# Swapping side chains on a minibinder against a Streptomyces DUF4259 protein

The target is a DUF4259 domain-containing protein from Streptomyces.

Target sequence: MGTWGTGPFDSDLAADFVDELEGLNPQQVIDVLERAFQRVTNSGERVDGGDEAEAVAAGALVASTLPGSPIVIDPDDGPREPLPELPASLRASAKLALDRVLQDGSEMATGWVDSADADQWREEVRQILQALEASADH

Starting binder: SKLKKRLLEEVLEWLKKEEKYLEDFIKKNPGTKKSRRAKRKLKVVKKIIEKLEKLRNSKDPKDYVRKHPVSGMPGSDAGKKMKRLIELIKQ

Here is the predicted structure of the unmutated complex.
């Protein structure tokens, strides 16, 4: 697993995760996204960095579908097909997962050689979470 | 030390293999989404190789690392080795 930047799609695992969505029917897309969130939320004291990379990518995708969201997906990073209509429960799962990523025990948070990159990565996760939380007001 | 030299050479070997792979992939897949992503990764890989080669040739590795932070690569075996290398140099 390689990570080349601090953004939600700047790792090989995140890119592979997005490619996995290609050709899936709407329910299959929803299931893949939900499972990514659950792997993080169901973790014990330590969260696997690969699970975090997939959950953050999934969270960015979900956030990008919300009205008024500041989260914009670069066409080169996102799925080729538009995402299906996503249920509110998936947004709730995304919020829980990204909240978990920001707590202690994150493998990804401690894996950066340079702490400035770790700080930037956490800030980008926080921005996605904030976008998800804003939508929950309604 | 022997451990520092070994870690440095192992990380460089991994990075140069990745550089070669990305260059070949870009050449074989011009104008594709995956090729544009590969170009972004290659830029980072080349930058890290350059820094590590300068570190290898540095007369004062501790001072070099302090002045030139090495970034990127969490979650890979090479990234773990690089982090370990930097920690050992700073001791």
């Amino acid at each position: 697993m390689g990570t080349w930047g601090t953004g939600p799609f700047d790792s090989d695992l995140a890119a592979d995760f997005v490619d996995e969505l290609e050709g899936l029917n709407p329910q299959q897309v929803i299931d893949v996204l939900e499972r990514a969130f659950q792997r993080v939320t169901n973790s014990g004291e330590r969260v696997d960095g690969g699970d975090e990379a997939e959950a953050v990518a999934a969270g960015a995708l979900v956030a990008s579908t919300l009205p008024g969201s500041p989260i914009v997906i670069d066409p080169d990073d996102g799925p080729r097909e538009p995402l299906p209509e996503l249920p509110a429960s998936l947004r709730a799962s995304a919020k829980l997962a990204l909240d978990r990523v920001l707590q202690d025990g994150s493998e990804m948070a401690t894996g950066w050689v340079d702490s400035a990159d770790a700080d930037q990565w956490r800030e980008e996760v926080r921005q996605i979470l904030q976008a998800l939380e804003a939508s929950a007001d309604h | 030390s022997k451990l520092k030299k070994r870690l440095l050479e192992e990380v460089l070997e991994w990075l140069k293999k990745e550089e070669k792979y990305l260059e070949d992939f870009i050449k074989k897949n011009p104008g594709t989404k995956k090729s544009r992503r590969a170009k972004r990764k290659l830029k980072v890989v080349k930058k890290i190789i350059e820094k590590l080669e300068k570190l290898r040739n540095s007369k004062d590795p501790k001072d070099y690392v302090r002045k030139h932070p090495v970034s990127g690569m969490p979650g890979s075996d090479a990234g773990k080795k690089m982090k370990r290398l930097i920690e050992l140099i700073k001791q």

All structures and binding outcomes here are computational estimates, and none has been measured.

## Round 1: R36Y

With R36Y in binder helix 2, predicted binding is weaker. R36 lies against target D76 and forms a salt bridge with it, which neutral tyrosine cannot do. The variant has no reliable pose, so the lost charge pair is only a likely explanation.

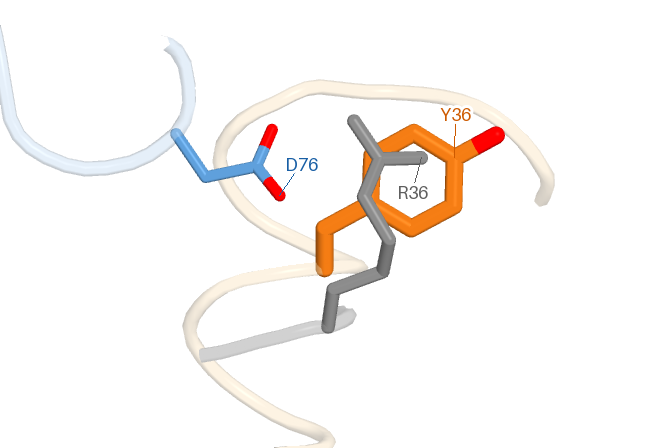
R36Y beside target D76, with the old side chain gray, the new one orange and target residues blue. In every panel, a dashed line is a polar contact in that particular model; a bond that most other predictions lack is treated as absent in the text.

## Round 2: K80M

K80M, in helix 4, leaves predicted affinity about the same. Neither lysine nor methionine keeps a steady hold on the target here. Binder R37 gains a contact with target A15, but the starting design remains the incumbent.

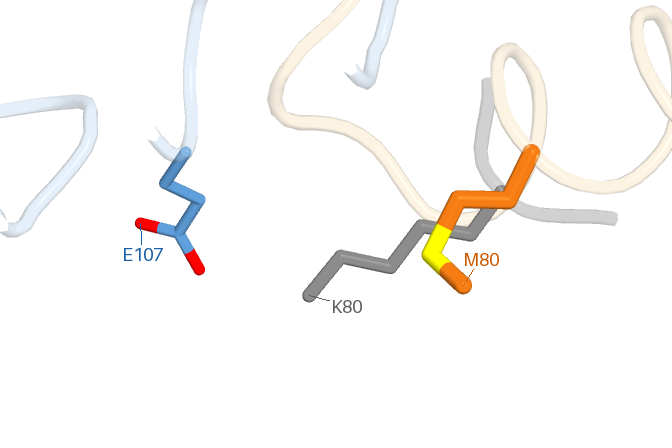
K80M, shown with target E107.

## Round 3: E18K, K33T and R36E

Combining E18K in helix 1 with K33T and R36E in helix 2 makes the modelled interaction far weaker. In the incumbent, E18 touches target W4, K33 hydrogen-bonds to the target G78 backbone, and R36 pairs with target D76. The variant cannot be placed reliably. Repulsion between binder E36 and target D76 is plausible, though the three swaps are not separated.

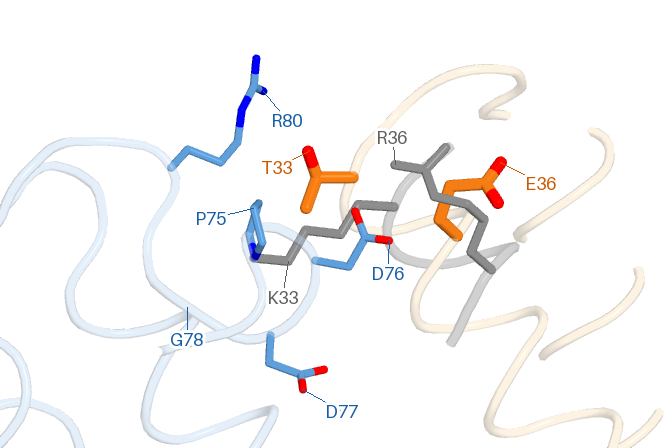
K33T and R36E near target D76, D77 and G78.

## Round 4: E18K, R37V and K83L

The E18K, R37V and K83L variant scores below the incumbent, and its pose is uncertain. Besides altering a neighbor of target W4, it removes two polar anchors: R37 binds target D77 and the F9 backbone, while K83 reaches from helix 4 to the target T110 backbone. Valine and leucine side chains cannot make those bonds, which may explain the drop.

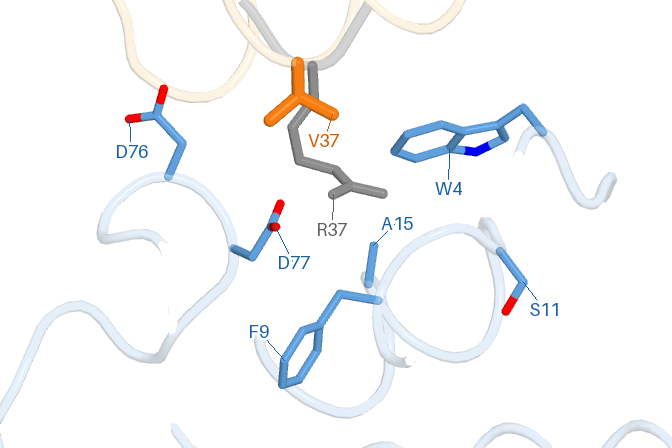
R37V among target W4, F9, A15, D76 and D77.

## Round 5: K33R

Predicted binding is stronger with K33R. Arginine keeps lysine's contacts with target D76 and the G78 backbone, then adds a salt bridge to target D19 and a hydrogen bond to the D76 backbone. Its broad guanidinium group can serve several acceptors at once, apparently outweighing a close approach to positively charged target R80. K33R is carried forward.

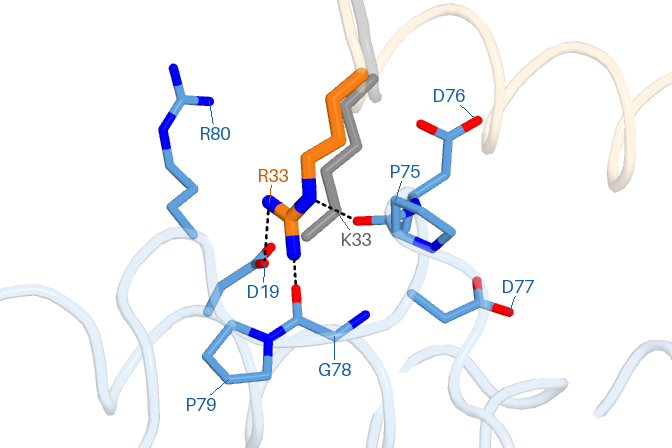
K33R with target D19, D76, G78 and R80.

## Round 6: S71T

S71T, in the binder loop before helix 4, lowers predicted affinity. Serine and threonine both just graze target D117, so the contacts do not explain the cost of the extra methyl group.

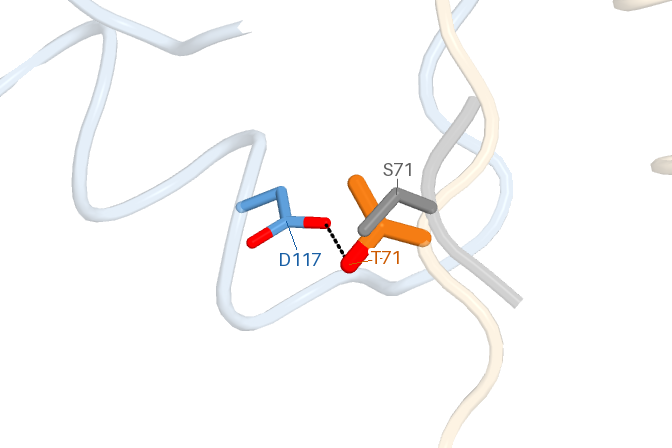
S71T next to target D117.

## Round 7: G72K and P74M

The loop variant G72K plus P74M is expected to be a weaker binder. P74 hydrogen-bonds through its backbone to target T3 and nestles against T3, M108, G111 and W112. Methionine keeps only the M108 and G111 contacts, and K72 offers little in return. Binder W14, E18 and V45 also lose target W4, suggesting that changes in this loop can unsettle the helices.

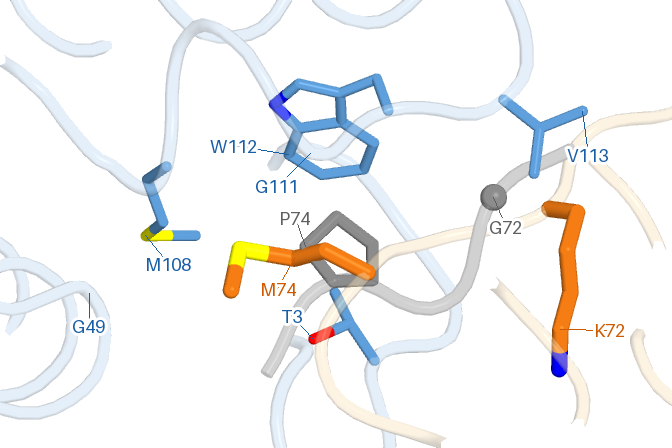
P74M and G72K with target T3, M108, G111 and W112.

## Round 8: Y21F, R33K and G72A

Together, Y21F, R33K and G72A weaken predicted binding. Position 21, in helix 1, makes no lasting target contact either way. A72 gains contacts with target W112, V113 and D117, but returning to K33 gives up the bonds to target D19 and the D76 backbone. Round 5 makes that reversal a reasonable suspect, without clearing the other swaps.

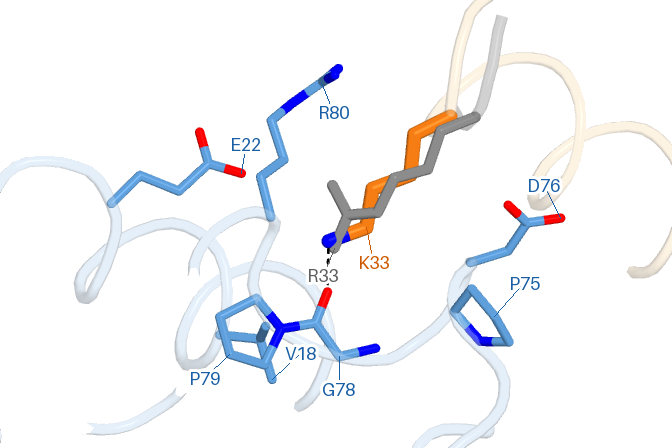
R33K near target D76, G78 and R80.

## Round 9: G79A

With G79A in helix 4, the modelled interaction gets weaker. Glycine has no consistent target contact, and alanine only brushes target V113. Meanwhile, binder P74 loses a hydrogen bond to target T3 and contact with M108, and binder I86 leaves target V113. The added methyl may shift the packing nearby in this incumbent.

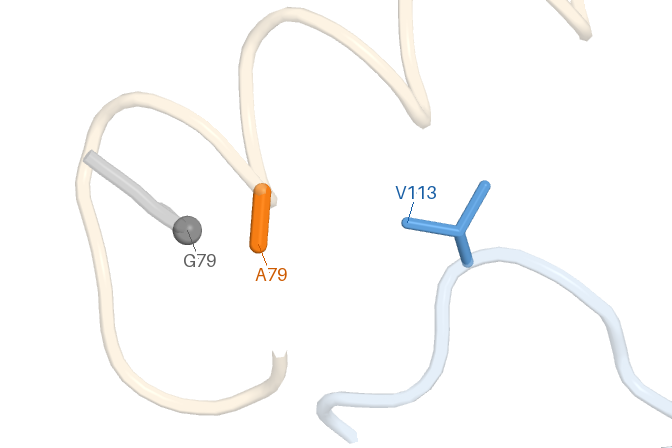
G79A beside target V113.

## Round 10: S71T, P74S and M82L

Predicted affinity is higher with S71T, P74S and M82L. T71 now rests against target D114, and L82 in helix 4 meets target V113 more fully than methionine does. S74 keeps the backbone pairing with target T3 and adds hydrogen bonds to the G111 and W112 backbones, which proline's ring cannot supply.

Elsewhere, binder L15, V70 and G72 gain target W4, V113 and G5 respectively, while binder E18 and I86 lose packing. All three swaps are carried forward. S71T alone is unfavorable in round 6, so the gain appears to need at least one of its companions.

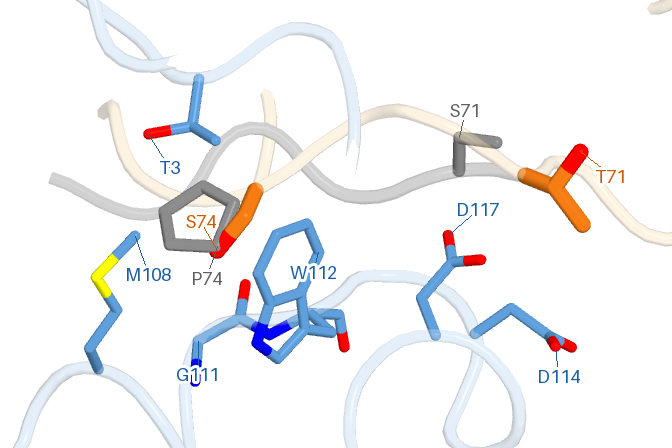
P74S and S71T with target T3, G111, W112 and D114.

## Round 11: R33H

R33H scores about level with the incumbent. Histidine still lies against target D76 and R80 but lacks the hydrogen bond to the G78 backbone. New bonds from the binder loop to target T3 and W4 may compensate, although that loop also loses some packing. R33 stays.

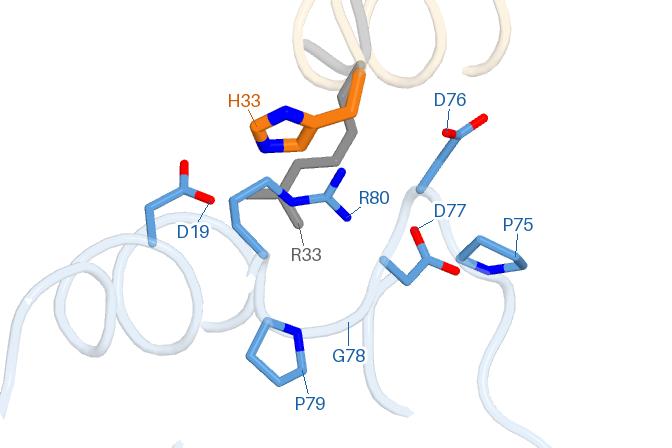
R33H with target D19, D76, G78 and R80.

## Round 12: R37K

R37K makes predicted binding far weaker. R37 forms a salt bridge with target D19 and a hydrogen bond to the D76 backbone, whereas lysine merely leans on D76. Binder V44 also loses target W4. Positive charge alone seems insufficient here, probably because bridging both partners takes arginine's reach and forked tip.

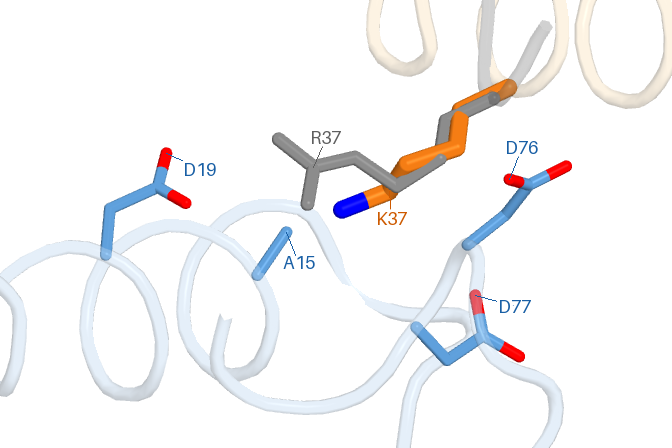
R37K among target A15, D19, D76 and D77.

## Round 13: E18K and M73F

The modelled interaction gets stronger with E18K and M73F. Where E18 only skims target W4, K18 lies along it and forms a salt bridge with target D12, a good match for this acidic surface. In the loop, F73 keeps methionine's contacts with target W4 and V113, including the backbone bond to V113, and its rigid ring may fill that space better. Both swaps join the incumbent, with their separate shares unknown.

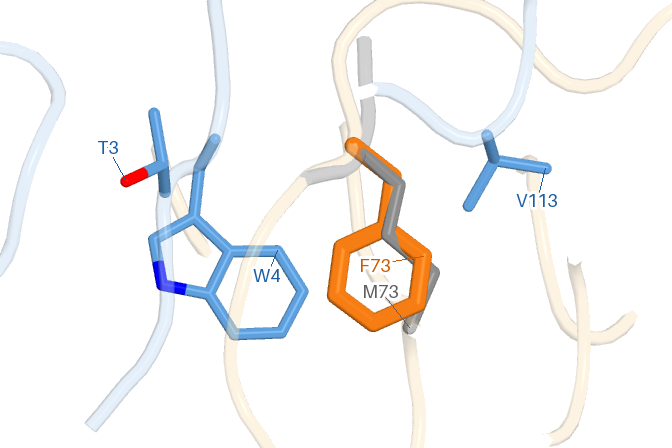
M73F with target T3, W4 and V113.

## Round 14: G72L

Predicted affinity is far lower with G72L. The G72 backbone hydrogen-bonds to target G5 and D117, and leucine loses both bonds. Its loop neighbors find new contacts, but binder K18 and R33 lose their salt bridges to target D12 and D19. A bulky side chain here probably forces the binder to sit differently.

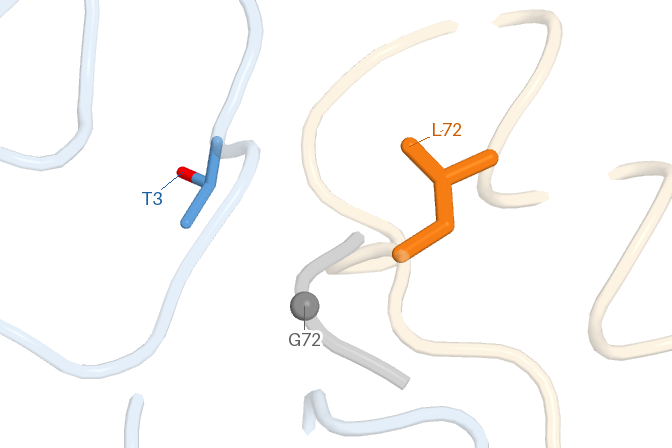
G72L near target T3, with the old binder laid onto the new pose.

## Round 15: R37A and G79D

R37A with G79D scores far below the incumbent, and no dependable pose emerges. Alanine cannot reproduce the R37 salt bridge to target D19, a loss consistent with round 12. Aspartate at binder position 79 may add a penalty by placing charge near hydrophobic target V113.

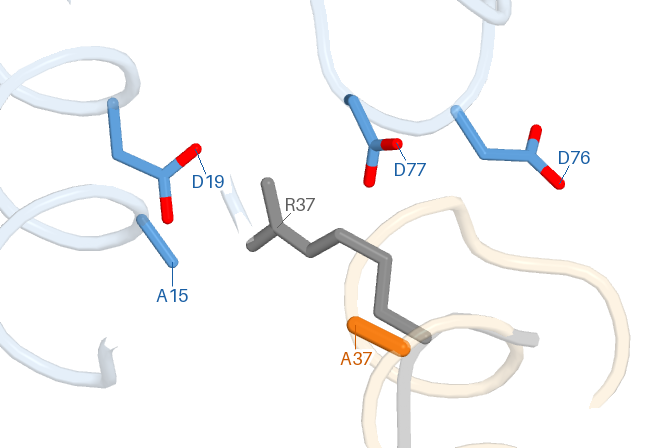
R37A near target D19, D76 and D77, with the variant laid onto the earlier design's pose.

## Round 16: T71S, G72K and F73I

The loop variant T71S, G72K and F73I is expected to be a much weaker binder. S71 has only a glancing contact with target D114, and I73 holds target V113 but loses W4. Binder L15 and K18 come off that tryptophan too. K72 retains glycine's backbone bonds, so poorer packing around target W4 is a likelier explanation, though no single swap can be blamed.

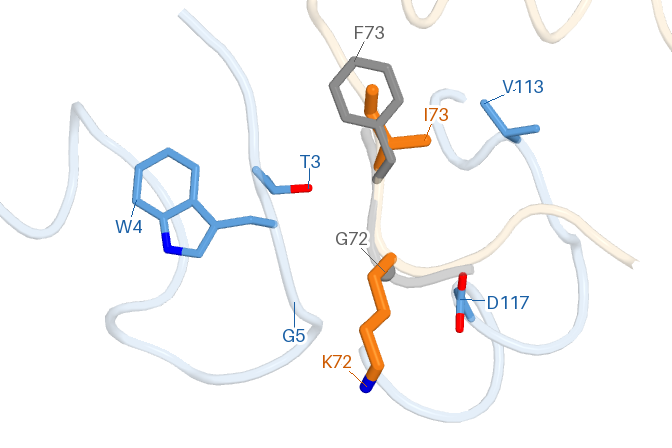
G72K and F73I with target W4, G5, V113 and D117.

## Round 17: G79A

On the present incumbent, G79A makes predicted binding stronger and is kept. Glycine and alanine both only graze target V113, and binder T71 loses its packing against target D114, so the contacts do not explain the gain. Alanine generally stabilizes helices, but that alone cannot account for the opposite result in round 9. The effect appears to depend on the swaps adopted in between.

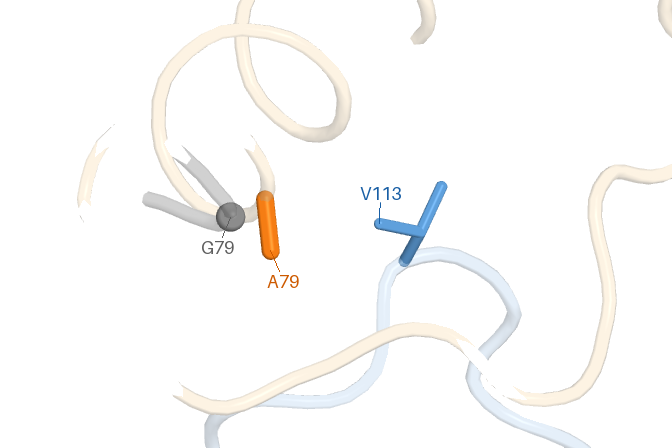
G79A alongside target V113.

## The final design

The best design carries E18K, K33R, S71T, M73F, P74S, G79A and M82L. It scores far above the starting binder, and its interface is predicted with confidence.

Final binder: SKLKKRLLEEVLEWLKKKEKYLEDFIKKNPGTRKSRRAKRKLKVVKKIIEKLEKLRNSKDPKDYVRKHPVTGFSGSDAAKKLKRLIELIKQ

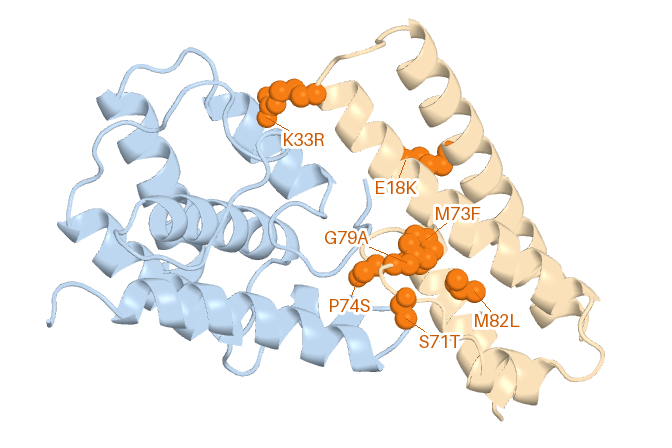
The final complex, with the target pale blue, the binder pale orange and side chains that differ from the start as orange spheres.

## What this target wants from a binder

The predictions favor positive side chains facing the target's aspartates. Binder R33 and R37 pair with target D19, while binder R36, R40 and K41 pair with target D76, D77 and D12 respectively. Arginine is preferred over lysine at 33 and especially at 37, although histidine is tolerated at 33.

They also favor enclosing two hydrophobic target residues. Binder W14, L15, K18, K41, V44 and V45 surround target W4, binder V70, L82 and K83 cover target V113, and the binder's aromatic F73 spans both. In the binder loop, glycine at 72 and serine at 74 suit close hydrogen bonding to the target backbone. Alanine at 79 helps only in the later background.

The modelled results argue against giving up binder R36 or R37, putting bulk at 72, and making loop changes that pull the binder away from target W4.